The target is a bacterial GntR C-terminal domain-containing protein.

Target sequence: MHWTKEVFVTPFKEDLMEVANLRVLLECHALKLSIDNGDTDWEGNLVSAHHKLSSMEQKMLSGDDSQKEDWKRYDWEFHLALIEACGSRNLISLHSVLYDKYLRYQMLMLTHRGQEAADEHKKMLEAALDRNVEAATKTLTVHIEKGLEHTLAAF

Starting nanobody, numbered sequentially along the chain: QVQLVESGGGLVQPGGSLRLSCAASGFDFSGSIMNWVRQPPGKGLEWVSDISGLGFKITYVDSVEGRFTIIRDNDKKMVYLQMTSLKTEDTAVYYCAKDNGGGGLDSLDHEGQGTQVTVSS

The predicted pose of the binder on its target:
């Protein structure tokens, strides 16, 4: 049997698309709950997580790819901080499973979206601090979908 | 610059169907949330539906849910609104709009002329 790149890539593309779709479903709901429930401590934690991520994004934008592992950790921590006040341990656990699968695909493709993703993170922070659920969940949806498109283009 | 061209409106009887089209250009279409809004005679704009860039998230105003379907074709840069079970209350000029992300109607660019839908016996 002759195995081509296209044969191996197609099941991964389908899985990645499903994972991204589930991320939109679960994370938008979790973000709504988190904005509804979050207090000043949640806001402080969110700002701290964003600062760490933003600092790493600027290093990567300057061409320092040696920080890719730290960037993935801070990206995870920021997205976790966004939903951490959602009030559901199971929702956070399901998100963690989906996010870990998504990160594995991103690491396999060795890609990042640069300034565009950084702008989206800042918009998510601002919308969350303003308790603007609509703007926050729309920005998160755009962020996940553009990330999917970018990763798929690397196949 | 953003350009949106709506078409497909017309006169139909109650219970009828229409499919509206919107041709888009001048922006990152697949990266943008697209909306339909409408303006009934003598009234302000009403939001109808939106669809995320890849279609993973779709929402409708309660009054059209189950009757209208928003669809996008990213290869052709088109948005559609499939309308069924039309009621006289659906009479309006329909506009498609690019979502600029701030929430609410003020965040929507509806630069086209719109397309008239008239539901009448």
């Amino acid at each position: 049997m002759h195995w081509t790149k296209e044969v191996f890539v197609t099941p991964f593309k389908e899985d990645l698309m499903e994972v991204a779709n589930l991320r939109v479903l679960l994370e938008c709901h979790a973000l709504k709950l988190s904005i509804d429930n979050g207090d000043t401590d949640w806001e402080g934690n969110l700002v701290s997580a964003h600062h760490k991520l933003s600092s790493m994004e600027q290093k990567m934008l300057s061409g320092d790819d040696s920080q890719k592992e730290d960037w993935k950790r801070y990206d995870w921590e920021f997205h976790l901080a966004l939903i951490e006040a959602c009030g559901s341990r199971n929702l956070i656990s399901l998100h963690s499973v989906l996010y870990d699968k998504y990160l594995r695909y991103q690491m396999l493709m060795l890609t990042h979206r640069g300034q565009e993703a950084a702008d989206e993170h800042k918009k998510m922070l601002e919308a969350a601090l303003d308790r603007n659920v609509e703007a926050a969940t729309k920005t998160l949806t755009v962020h996940i979908e553009k990330g999917l498109e970018h990763t798929l283009a690397a196949f | 610059q953003v350009q949106l061209v709506e078409s497909g409106g017309g006169l139909v009887q109650p219970g009828g169907s229409l499919r509206l089209s919107c041709a888009a250009s001048g922006f990152d279409f697949s990266g943008s949330i697209m909306n339909w809004v409408r303006q009934p005679p003598g009234k302000g704009l009403e939001w109808v539906s939106d669809i995320s860039g890849l279609g993973f998230k779709i929402t409708y105003v309660d009054s059209v849910e189950g009757r209208f379907t928003i669809i996008r074709d990213n290869d052709k840069k088109m948005v559609y609104l499939q309308m069924t079970s039309l009621k006289t209350e659906d009479t309006a000029v329909y506009y498609c709009a690019k979502d600029n992300g701030g929430g609410g109607l003020d965040s929507l660019d509806h630069e086209g002329q719109g397309t008239q839908v008239t539901v009448s016996s």

All structures and outcomes here are computed rather than measured, with each effect judged by comparing predicted interfaces.

## Round 1: D28E and G31D

With D28E and G31D, the nanobody ranks lower than the starting design, which remains the template, the best design so far. Binder Asp28 forms a salt bridge with target Lys146, whereas the longer Glu28 finds no lasting partner. The new Asp31 lies against that lysine but also near target Glu116 and Glu149. The lost bridge and the added repulsion may both contribute.

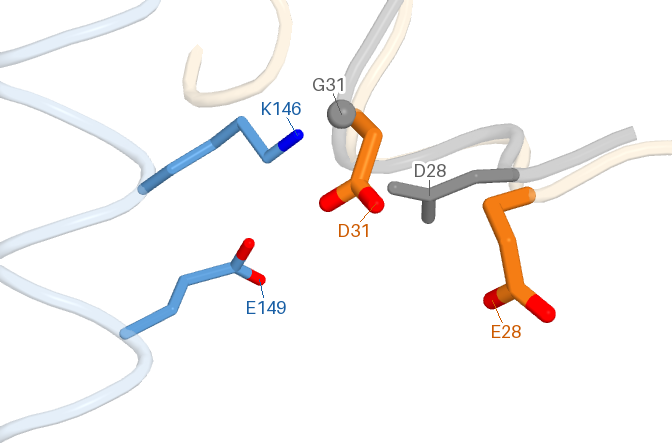
D28E and G31D near target Lys146 and Glu149, with old side chains in gray, new ones in orange and target residues in blue. Each close-up shows one of several predicted models, with close polar atoms joined by dashes; only those that persist from model to model count as bonds in the text.

## Round 2: G31Y and I33D

Combining G31Y with I33D gives a design that ranks far lower. In the template, Gly31 grazes target Val142 and Lys146, while Ile33 rests on target Lys138 and Val142. The variant cannot be placed reliably, so its contacts are unknown. Burying a carboxylate against valine could be costly, as could fitting a ring where glycine sits.

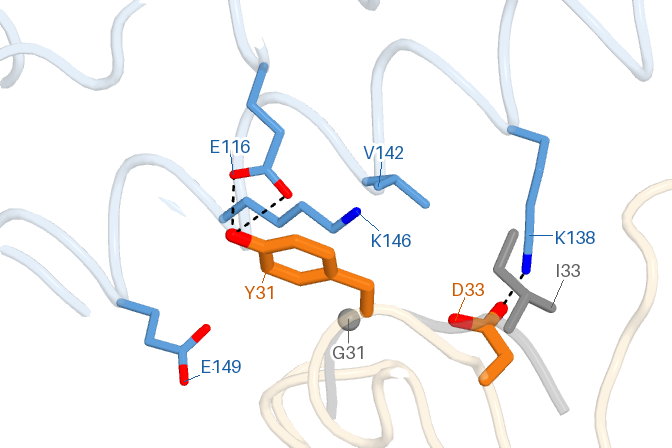
G31Y and I33D with target Glu116, Lys138, Val142, Lys146 and Glu149.

## Round 3: F56Y

The single substitution F56Y ranks far lower. Like the phenylalanine, binder Tyr56 touches target Ala20, Asn21, Val24, Glu145 and Leu148 and makes a backbone hydrogen bond to Glu145. The contacts therefore do not explain the result. One possibility is that this largely nonpolar site cannot accommodate or satisfy the added hydroxyl.

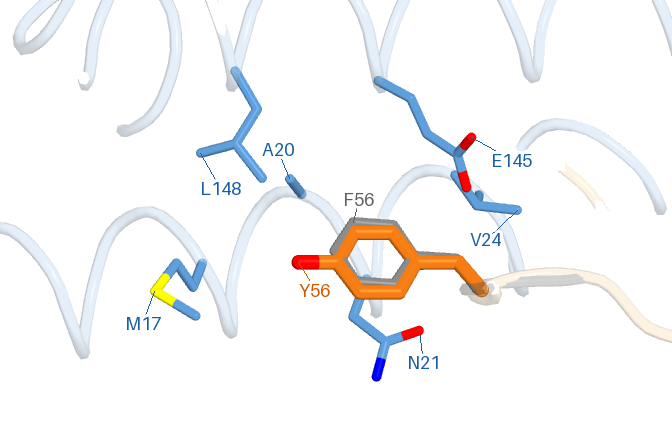
F56Y among target Met17, Ala20, Asn21, Val24, Glu145 and Leu148.

## Round 4: L54K

L54K ranks lower than the template. Binder Lys54 retains the leucine's backbone hydrogen bond to target Glu145 and still lies along Glu145 and Glu149, but it loses target Leu148. It forms no salt bridge with either glutamate, so it appears to give up a hydrophobic contact for little return.

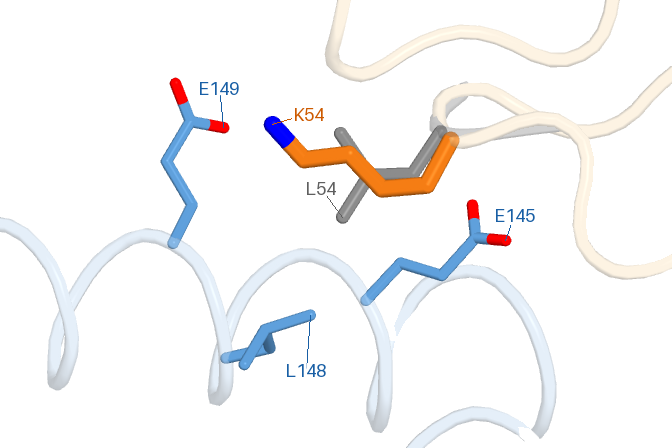
L54K beside target Glu145, Leu148 and Glu149.

## Round 5: I33F

I33F ranks higher and becomes the template. Binder Phe33 keeps the isoleucine's contacts with target Lys138 and Val142 and extends to Thr141 on the same helix. Binder Lys57 also exchanges target Val24 for Thr141. The broader ring probably covers this helical face more fully, since even lysine and threonine offer nonpolar carbon surface.

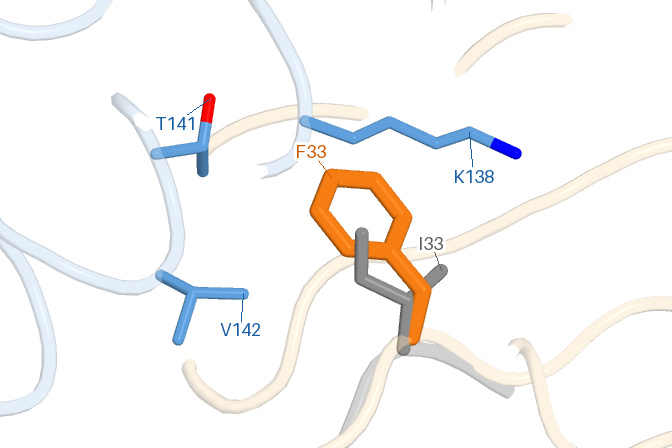
I33F against target Lys138, Thr141 and Val142.

## Round 6: F33V and F56L

Together, F33V and F56L rank far lower. Binder Val33 only brushes target Val142 and no longer reaches Lys138 or Thr141, while binder Leu56 loses target Leu148. A new backbone hydrogen bond from binder Gly55 to target Glu145 does not compensate, nor does the return of binder Lys57 to target Val24. Reduced packing is the likely cause, though the share of each substitution is unresolved.

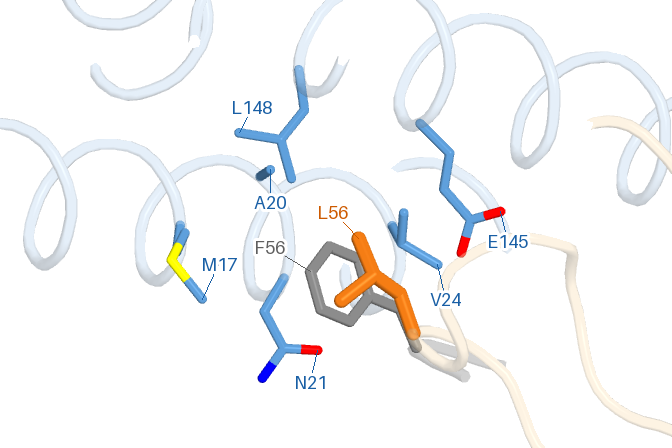
F56L with target Met17, Ala20, Asn21, Val24, Glu145 and Leu148.

## Round 7: D28E and F33V

The pairing of D28E with F33V ranks far lower. Binder Glu28 again fails to bridge to target Lys146, and binder Val33 retains only target Lys138. Backbone hydrogen bonds from binder Gly102 and Gly104 to target Asn132 and Glu134 also disappear, suggesting that the disturbance spreads to another binding loop.

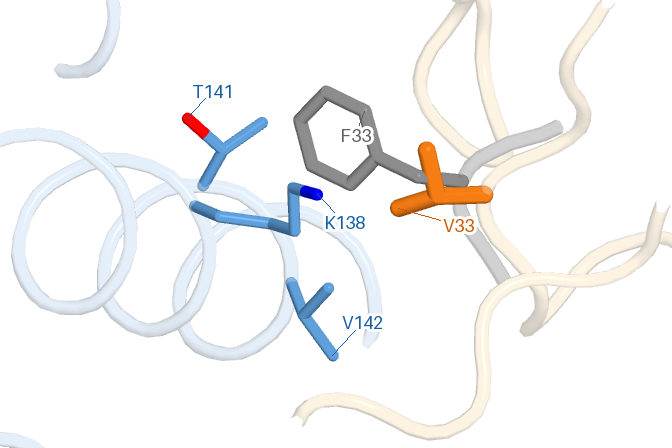
F33V beside target Lys138, Thr141 and Val142.

## Round 8: S32T and L54F

S32T with L54F ranks higher, and both substitutions enter the template. Binder position 32 has no persistent target contact as either serine or threonine. Binder Leu54 at this stage lies against target Glu145 and Glu149; Phe54 adds target Met17 and Leu148 and preserves the backbone hydrogen bond. Binder Phe56 also gains Met17, although binder Asp99 loses its packing against target Lys138. A larger shared hydrophobic patch is a plausible explanation, but an indirect contribution from Thr32 cannot be excluded.

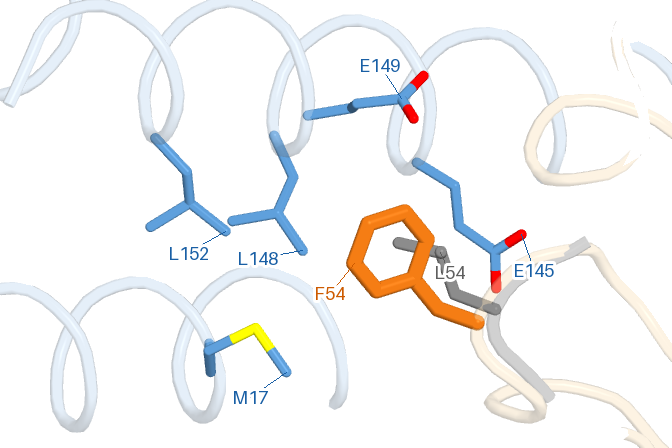
L54F among target Met17, Glu145, Leu148, Glu149 and Leu152.

## Round 9: G31Q and G101W

The variant carrying G31Q and G101W ranks lower. Both binder glycines make only glancing contact. In their place, Gln31 meets target Lys146 and hydrogen-bonds to Glu149, and Trp101 spreads over target Lys123, Lys138, Thr139 and Val142. Binder Phe54 also reaches target Leu152. However, binder Asp28 loses its salt bridge to Lys146, which may outweigh both the added contacts and its escape from target Glu116 and Glu149.

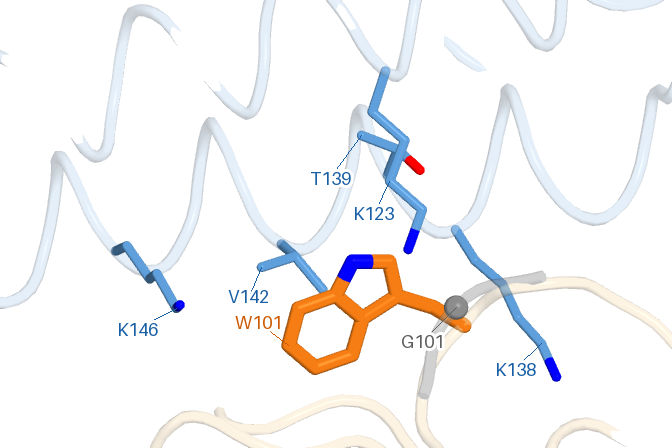
G101W with target Lys123, Lys138, Thr139, Val142 and Lys146.

## Round 10: F54D

F54D ranks far lower than the template. Binder Phe54 covers target Met17, Glu145, Leu148 and Glu149, whereas the aspartate variant has no dependable predicted placement. Replacing the ring with a carboxylate would be expected to remove hydrophobic contact and introduce repulsion from the glutamates.

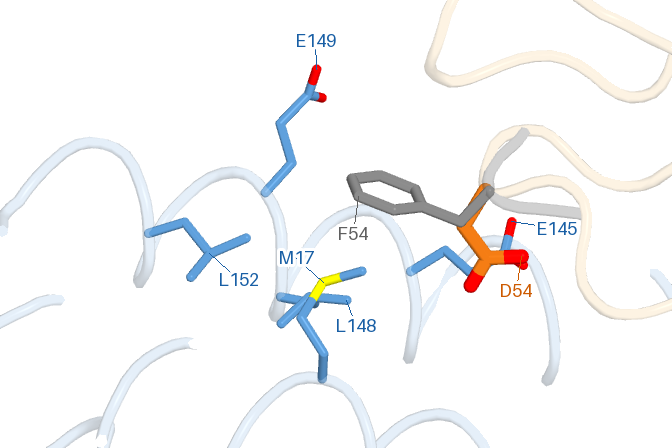
F54D laid onto the template's pose, with target Met17, Glu145, Leu148, Glu149 and Leu152.

## Round 11: G31N and K57F

With G31N and K57F, the design ranks far lower. Binder Asn31 touches target Lys146 and hydrogen-bonds to Glu149, and, as with Gln31, the salt bridge from binder Asp28 disappears. This recurrence suggests that a side chain at position 31 competes for the space around Lys146. Binder Phe57 keeps target Cys28 but trades Thr141 for Val24, so either substitution could be responsible.

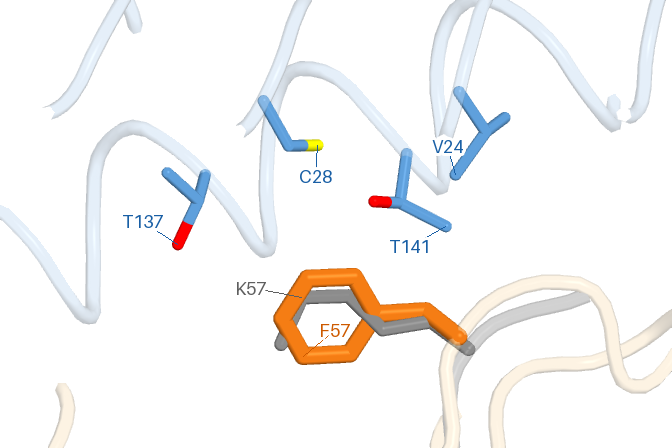
K57F near target Val24, Cys28, Thr137 and Thr141.

## Round 12: D99H

On its own, D99H ranks lower. Binder Asp99 forms a salt bridge with target Lys138, while His99 simply rests against it. The backbone hydrogen bond from binder Gly102 to target Asn132 is lost too. Histidine is mostly uncharged at neutral pH, and its contact seems a poor replacement for the ion pair.

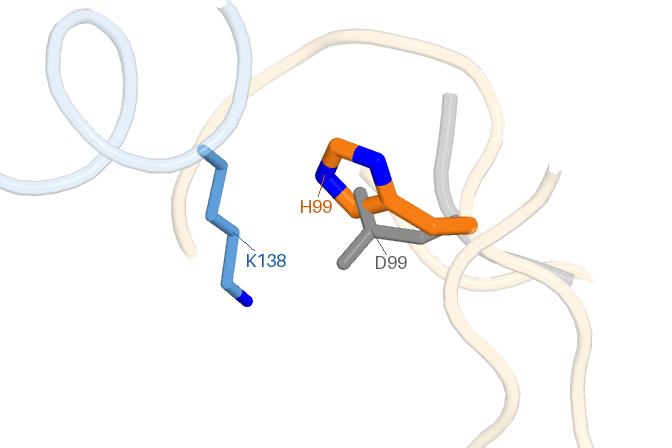
D99H beside target Lys138.

## Round 13: K57R and G103F

K57R and G103F together rank far lower. Binder Arg57 leaves target Cys28, keeps Thr141, meets Lys138 and forms a salt bridge with Glu134. Binder Phe103 settles against target Lys123 and Ala135, and binder Phe54 gains target Leu152. Meanwhile, binder Asp50 loses its salt bridge to Lys138, and binder Gly102 and Gly104 lose their backbone hydrogen bonds to the target. The new interactions apparently displace more valuable ones.

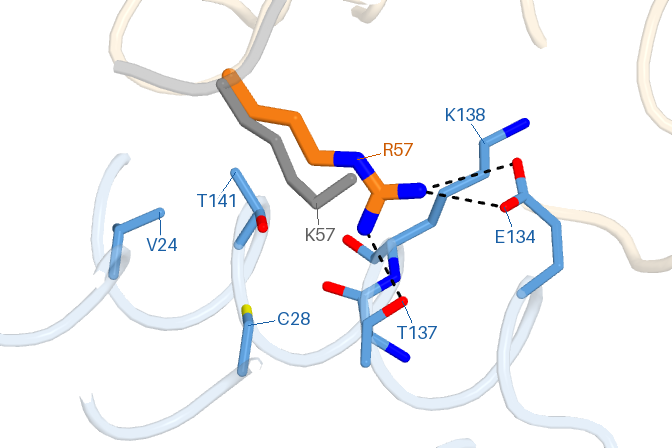
K57R with target Val24, Cys28, Glu134, Thr137, Lys138 and Thr141.

## Round 14: G55S and G101L

G55S with G101L ranks higher, and both are carried forward. Binder Ser55, like the glycine, only skims target Glu145. Binder Gly101 hardly reaches target Ala135 and Thr139, whereas Leu101 sits against target Lys138 and Val142, the surface that binder Phe33 also covers. Added packing with no loss elsewhere may explain the gain, although the serine could also help by restraining its loop.

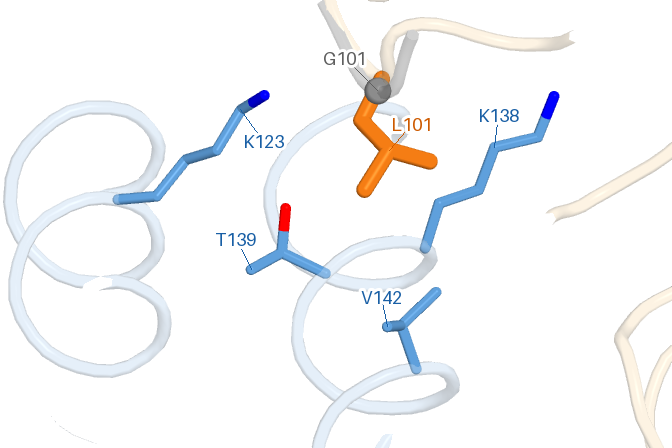
G101L near target Lys123, Lys138, Thr139 and Val142.

## Round 15: F33G and F54N

The combination of F33G and F54N ranks far lower. It removes the binder rings that cover target Lys138, Thr141 and Val142 on one side and Met17, Glu145, Leu148 and Glu149 on the other. No trustworthy arrangement of the complex emerges, which is consistent with the loss of major hydrophobic anchors.

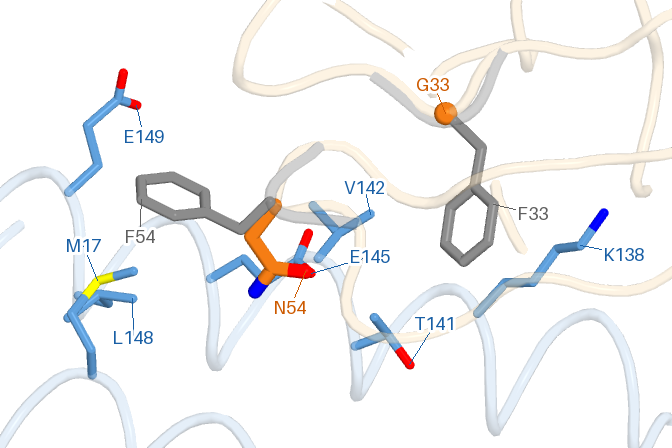
F33G and F54N laid onto the template's pose, with target Met17, Lys138, Thr141, Val142, Glu145, Leu148 and Glu149.

## The resulting design

The best design is the template from round 14, which carries S32T, I33F, L54F, G55S and G101L. It ranks far higher than the starting nanobody, and its interface is predicted with confidence.

Final sequence: QVQLVESGGGLVQPGGSLRLSCAASGFDFSGTFMNWVRQPPGKGLEWVSDISGFSFKITYVDSVEGRFTIIRDNDKKMVYLQMTSLKTEDTAVYYCAKDNLGGGLDSLDHEGQGTQVTVSS

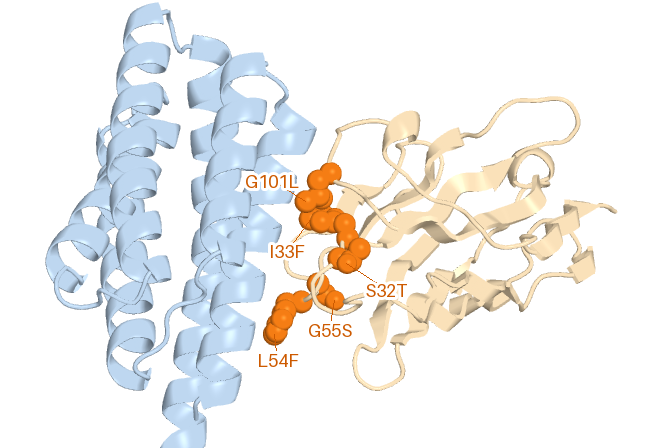
The final complex, with the target in pale blue, the binder in pale orange and side chains that differ from the start as orange spheres.

## What the predictions favor

The predictions favor hydrophobic side chains laid across the target's helices. Binder Phe33 covers target Lys138, Thr141 and Val142, while binder Phe54 and Phe56 share target Met17 and Leu148, with Phe56 extending to Ala20, Asn21 and Val24. Leucine appears to suit binder position 101, though it is tested only alongside Ser55.

Polar contacts frame this core. The favored designs pair binder Asp28 with target Lys146, and binder Asp50 and Asp99 with target Lys138. They also keep hydrogen bonds to target Glu145 from binder Ser52 and the backbone at positions 53, 54 and 56, along with those from binder Ser30 to target Glu149 and binder Gly102 to target Asn132.

On the binder, single substitutions argue against tyrosine at 56, lysine or aspartate at 54, and histidine at 99. Paired substitutions argue less directly against a small or acidic residue at 33, lengthening Asp28, enlarging Gly31 or Gly103, and replacing Lys57. Added contact tends to improve predicted binding when the existing salt bridges and hydrogen bonds survive.